Designing a minibinder for a bacterial carrier domain

The surface this binder covers is a patch of helices and loops where methionine, leucine and isoleucine side chains lie among polar and acidic ones. It belongs to a carrier domain-containing protein from Alphaproteobacteria. The starting design, a 79-residue minibinder, meets it with helices 1 and 4.

The target sequence is: MDRAEVDTRIRTIIEPFNKKGVEITDATTFQNDLEFDSLTVMDFVAEIEDEFDIIISMNQQAEIENYGQLVDAVTKMASD

The starting binder is: SEAYVMRVFARAEDALLNGTEEERREATRIVADLVKALGVDSEEVKEAIREIENAKTPEEAVRALHKVLRGVLAHLQSQ

Every structure and binding verdict here comes from computation, not from experiment. Each mutant is made from the best binder so far, called the parent, and compared with it. All mutations are in the binder.

What is the expected effect of glutamate in place of Met6? Binding is expected to fall sharply, so the parent stays. In helix 1, Met6 rests against the target's Met58, whereas glutamate only grazes Met58 and Ser38. The binder's Leu73 also loses its contact with Ser38. A charged group is probably a poor substitute beside the greasy Met58.

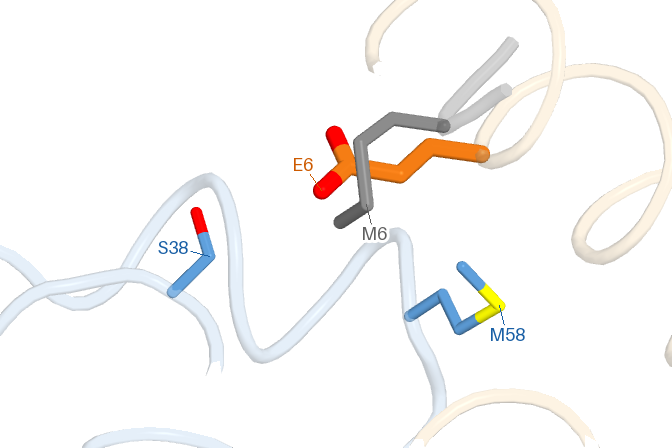
Glutamate in place of Met6 near the target's Ser38 and Met58, with the old side chain gray, the new one orange and target residues blue. Here and below, any dashes link polar atoms that lie close in one sampled model; the discussion ignores those that don't recur across predictions.

Would you expect threonine in place of Ile30 to destabilise the complex? No, predicted stability stays about the same, and the parent is kept. Neither side chain at this helix 2 position makes steady contact with the target.

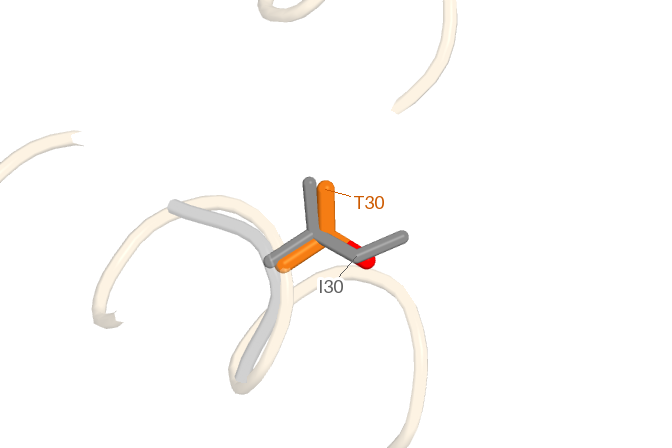
Threonine in place of Ile30, with no target residue close enough to draw.

Would swapping the parent for a mutant with aspartate in place of Glu13 improve binding? Yes, an improvement is predicted, and this mutant becomes the parent. From helix 1, both acids lie against the target's Ser57 and Met58 and hydrogen-bond to the Met58 backbone. The shorter aspartate may hold that bond with less flexibility to lose. Elsewhere, the binder's Leu73 gains contact with the target's Leu39.

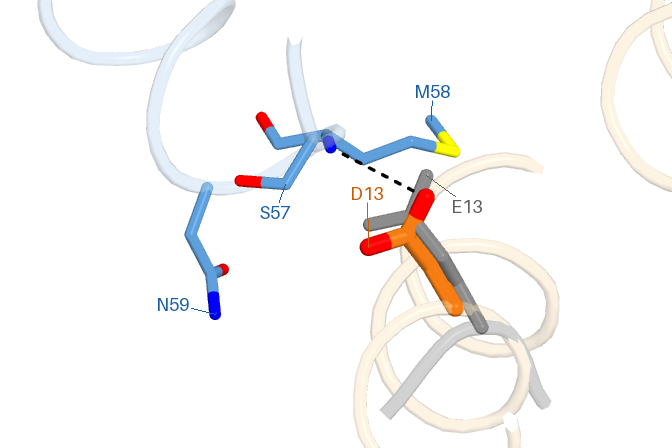
Aspartate in place of Glu13, with the target's Ser57, Met58 and Asn59.

Is glutamate in place of Arg7 a neutral change for binding? Yes, it is modelled as neutral, and the parent stays. The charge reverses, but neither residue at this helix 1 position steadily touches the target.

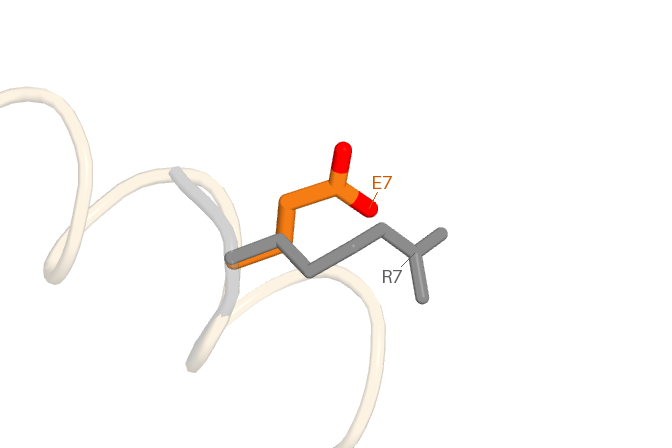
Glutamate in place of Arg7, with no target residue nearby.

What should we expect from glutamate in place of Arg7, arginine in place of Ala10 and lysine in place of Arg25 together? Binding is expected to improve, and all three pass into the new parent. In helix 1, Ala10 only brushes the target's Met58, while the longer arginine hydrogen-bonds to Asn59. The binder also gains contacts from Leu17 to the target's Ser57 and from Arg70 to Met42, plus a hydrogen bond from His66 to Glu49. Position 7 and, in helix 2, position 25 stay off the interface, so Arg10 is the likeliest contributor, though this mutant does not isolate it.

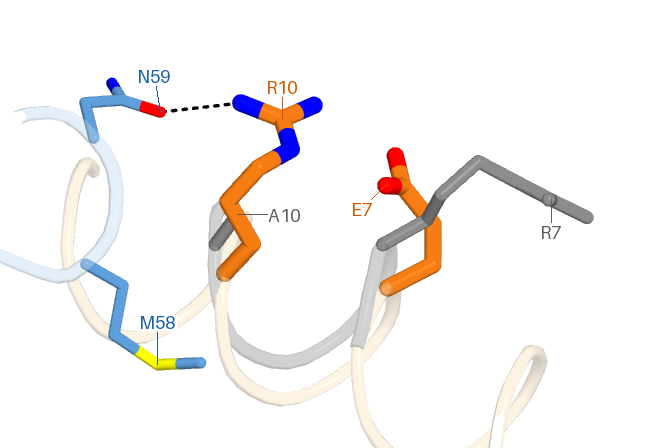
Arginine in place of Ala10 and glutamate in place of Arg7, with the target's Met58 and Asn59.

Would serine in place of Arg10 destabilise the complex? Yes, the complex is predicted to be less stable, so arginine stays. Serine scarcely reaches the target's Met58 and loses the hydrogen bond to Asn59. The binder's Leu17 also leaves Ser57, although its Met6 gains contact with Met58. This suggests that position 10 needs reach as well as polarity.

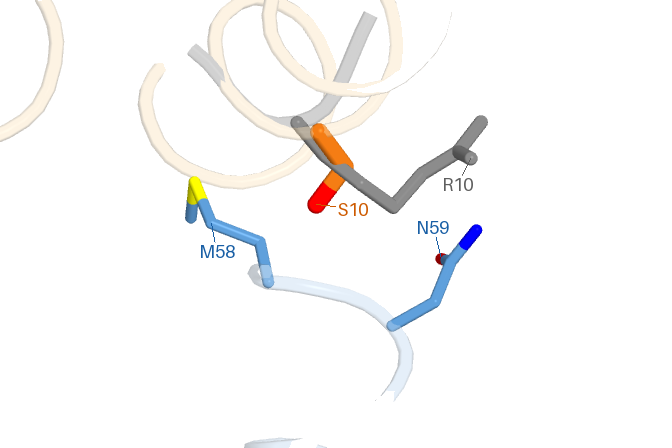
Serine in place of Arg10, with the target's Met58 and Asn59.

Would a mutant with alanine in place of Val45 improve on the parent? No, it is a sideways step in predicted binding and is not kept. In helix 3, neither valine nor alanine has a lasting contact with the target.

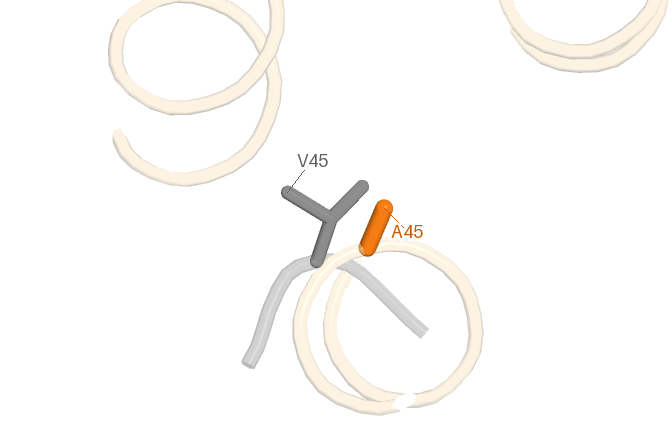
Alanine in place of Val45, with no target residue in range.

Is phenylalanine in place of Leu73 neutral for binding? No, it is predicted to be very harmful, and leucine stays. In helix 4, Leu73 fits against the target's Ser38 and Leu39, while the ring meets Ser38 and Met42. The binder's Met6 gains contact with Met58, but its His66 comes off Met42, its Arg70 leaves Ala46, and its Gln77 loses a hydrogen bond to Asp37. The bulkier side chain probably disturbs how the helix sits.

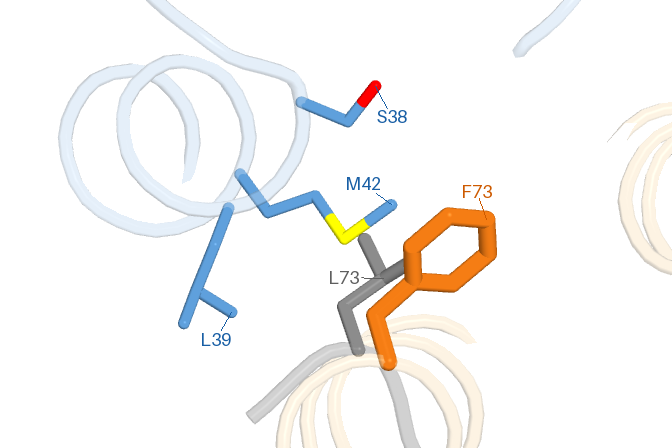
Phenylalanine in place of Leu73, with the target's Ser38, Leu39 and Met42.

What is the expected effect of histidine in place of Phe9, phenylalanine in place of Leu73 and isoleucine in place of Ala74? Binding is expected to weaken greatly, and none is kept. Position 9 in helix 1 still touches the target's Met58, position 74 in helix 4 still touches Leu39, and position 73 adds Met42. However, the binder's Glu2 loses its hydrogen bond to Ser38, and its His66 and Arg70 lose contact with Met42 and Asp43, respectively. Phe73 does great harm alone, so the effects of the other two remain unknown.

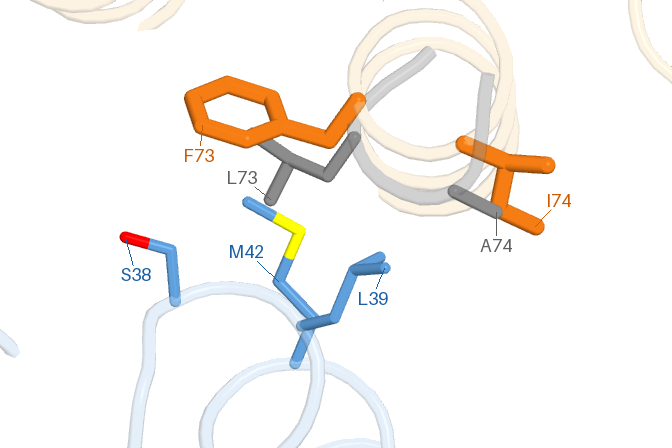
Phenylalanine in place of Leu73 and isoleucine in place of Ala74, with the target's Ser38, Leu39 and Met42.

Would you expect lysine in place of Arg24 to destabilise the complex? No, computed stability hardly moves, and the parent stays. The mutation preserves a positive charge in helix 2, where neither residue engages the target.

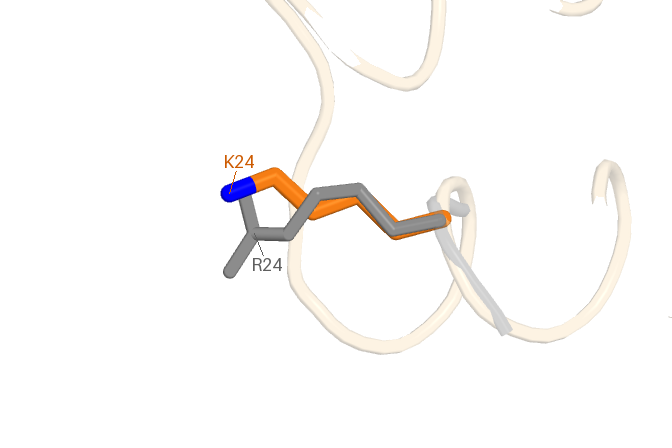
Lysine in place of Arg24, with no target residue nearby.

Would trading the parent for a mutant with valine in place of Asp13 improve binding? No, a large setback is predicted, and aspartate stays. The mutant cannot be placed on the target with confidence, so its contacts are unknown. Valine's side chain cannot hydrogen-bond to the target's Met58 backbone as aspartate and glutamate can, which may remove an anchor.

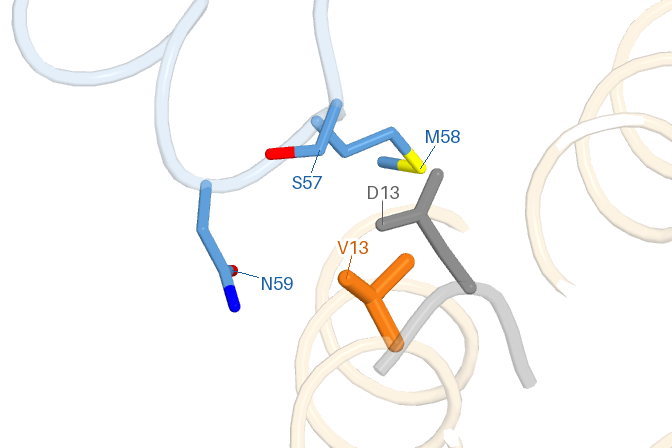
Valine in place of Asp13, with the target's Ser57, Met58 and Asn59.

Is phenylalanine in place of Leu69 a neutral change? No, modelled binding is far worse, so the parent remains. Both side chains reach from helix 4 to the target's Met42 and Met58. With the ring, though, the binder's Arg63 loses its hydrogen bond to the target's Ile54 backbone, and Arg70 loses contact with the target's Ala46. The space by the methionines seems sized for leucine.

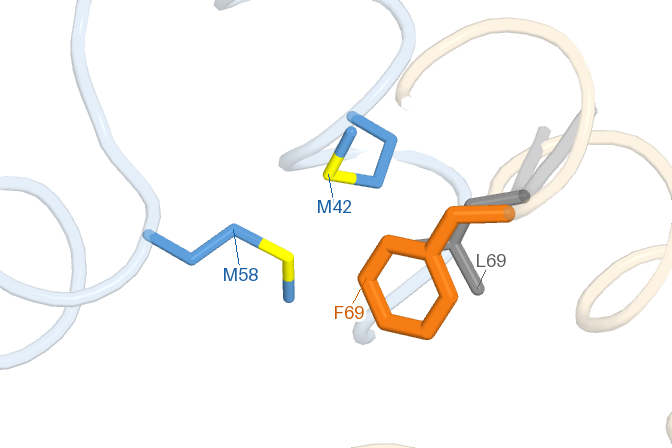
Phenylalanine in place of Leu69, with the target's Met42 and Met58.

How is leucine in place of Gly71 expected to affect binding? It is expected to enhance binding, and the mutant becomes the parent. Neither residue steadily touches the target, so direct contacts do not explain the gain, although the binder's Arg10 now rests on the target's Met58. Leucine favors a helix more than glycine does and may steady helix 4.

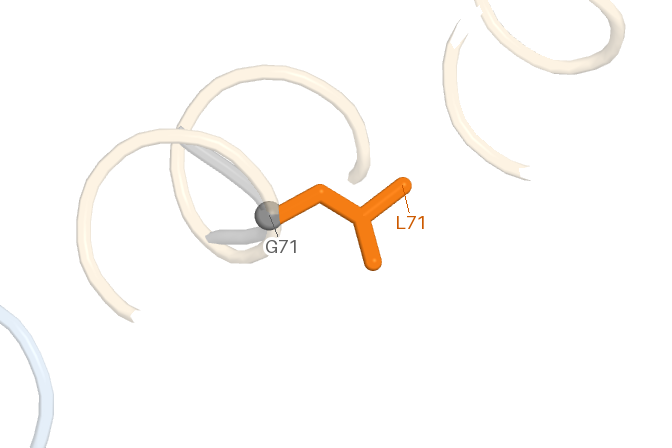
Leucine in place of Gly71, with no target residue close enough to draw.

Would tyrosine in place of Asp13, asparagine in place of His66 and tyrosine in place of Leu69 destabilise the complex? Yes, severe destabilisation is predicted, and the parent stays. No reliable bound arrangement emerges. In the parent, Asp13 bonds to the target's Met58 backbone, His66 in helix 4 touches Met42 and bonds to Glu49, and Leu69 meets both methionines. The mutations put all of this at risk, and the blame cannot be divided.

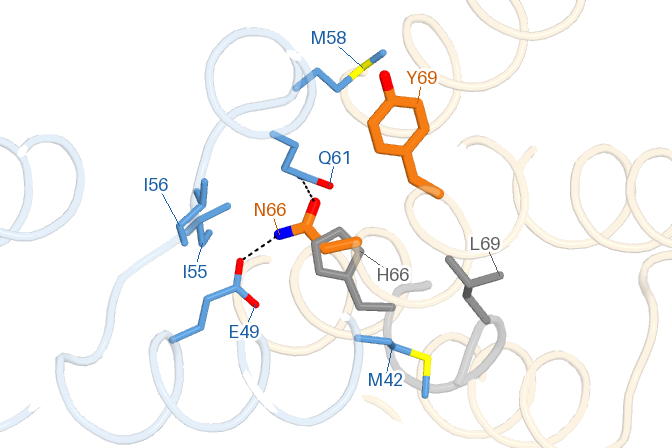
Asparagine in place of His66 and tyrosine in place of Leu69, with target residues including Met42, Glu49 and Met58.

Would lysine in place of Arg24 improve on the present parent, which carries Leu71? No, predicted binding is again about level, and arginine stays. Position 24 still makes no steady contact with the target.

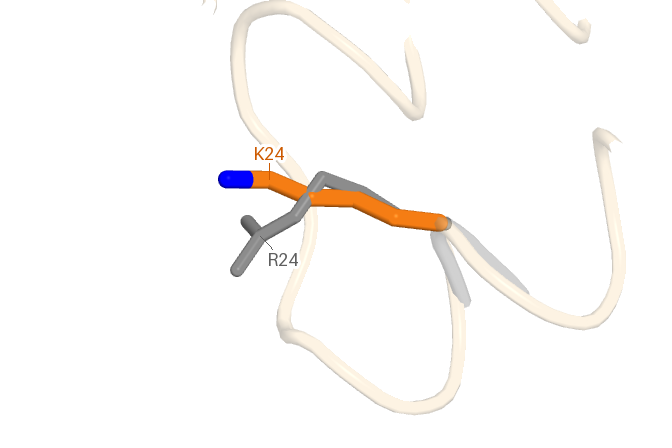
Lysine in place of Arg24, with no target residue in range.

Is tryptophan in place of Arg63 neutral for binding? Yes, it is predicted to be about neutral, and the parent is kept. From helix 4, arginine forms salt bridges with the target's Asp50 and Asp53, hydrogen-bonds to the Ile54 backbone and leans on Ile55. Tryptophan gives up the polar bonds and lies against Glu49 and Ile55. Its broad ring may compensate, or those bonds may add little in competition with water.

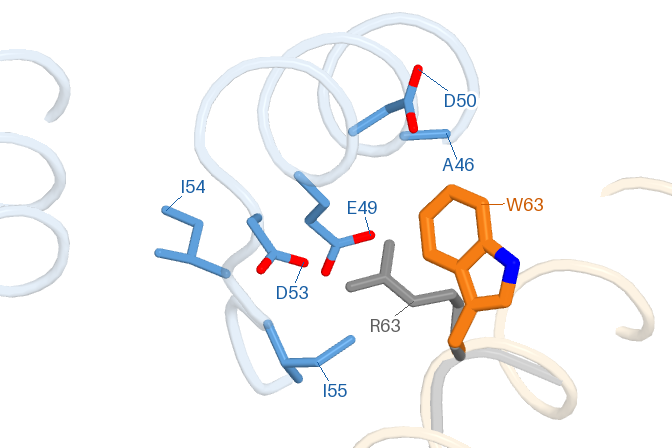
Tryptophan in place of Arg63, with target residues including Glu49, Asp50, Asp53 and Ile55.

What effect should serine in place of Glu59 have on binding? Essentially none is expected, so the parent stays. This helix 4 glutamate rests on the target's Ile55, which serine only skims, suggesting that the contact contributes little.

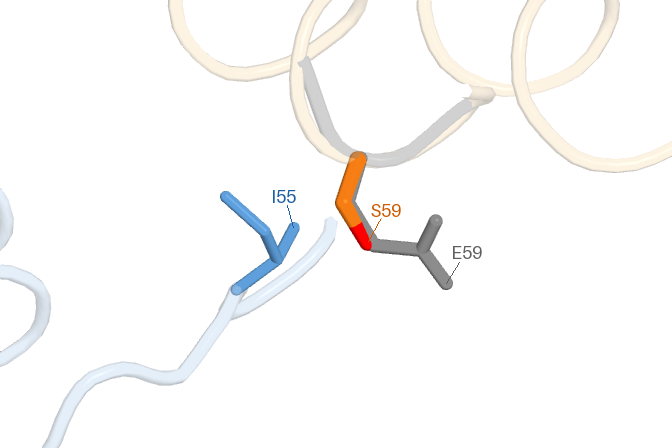
Serine in place of Glu59, with the target's Ile55.

Would you expect aspartate in place of Leu73 to destabilise the complex? Yes, the modelled complex is far less stable, and leucine stays. Aspartate keeps contact with the target's Leu39 but loses Ser38 and brings a negative charge close to Asp43. The binder's Met6 gains contact with Met42, but its Arg10 loses the bond to Asn59, and its His66 and Arg70 come off Met42 and Asp43. Charge repulsion and the loss of leucine's snug, nonpolar fit probably both matter.

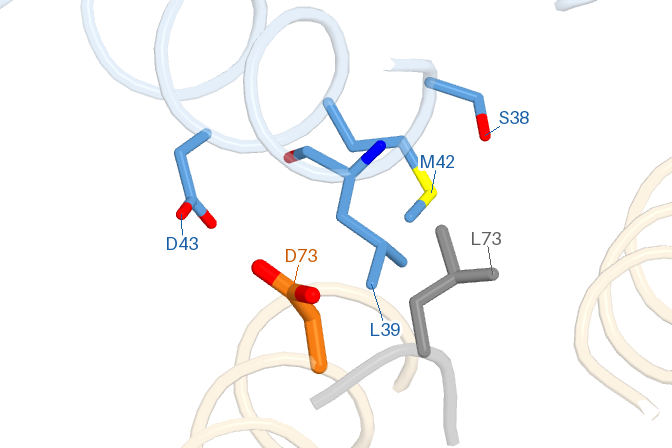
Aspartate in place of Leu73, with the target's Ser38, Leu39, Met42 and Asp43.

The best design overall is the parent carrying Glu7, Arg10, Asp13, Lys25 and Leu71. It is predicted to bind far better than the starting design, and its interface is modelled with confidence.

Its sequence is: SEAYVMEVFRRADDALLNGTEEERKEATRIVADLVKALGVDSEEVKEAIREIENAKTPEEAVRALHKVLRLVLAHLQSQ

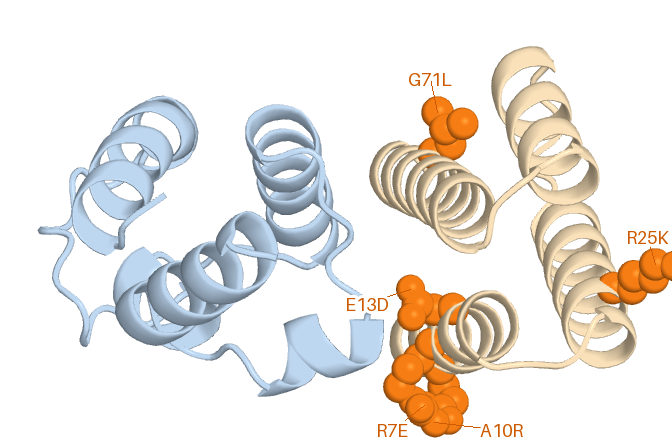
The whole final complex, with the target pale blue, the binder pale orange and side chains that differ from the start as orange spheres.

The predictions favor a binder whose helix 1 holds the target's Ser57, Met58 and Asn59. Position 13 does best with a short acid that bonds to the Met58 backbone, and position 10 with a long hydrogen-bond donor that reaches Asn59. The binder's Phe9 and Leu17 supply nonpolar contact alongside, and its Glu2 bonds to the target's Ser38.

On helix 4, they favor leucine at 69 against the target's Met42 and Met58, and leucine at 73 against Ser38 and Leu39. The binder's His66, Arg70 and Gln77 add contacts along the acidic surface, though none is tested alone. Leucine is preferred to glycine at 71, off the interface, while 59 tolerates serine and 63 tolerates tryptophan. The changes to avoid are phenylalanine's extra bulk at 69 or 73, an acid at 6 or 73, a short side chain at 10, and the loss of the hydrogen-bonding acid at 13.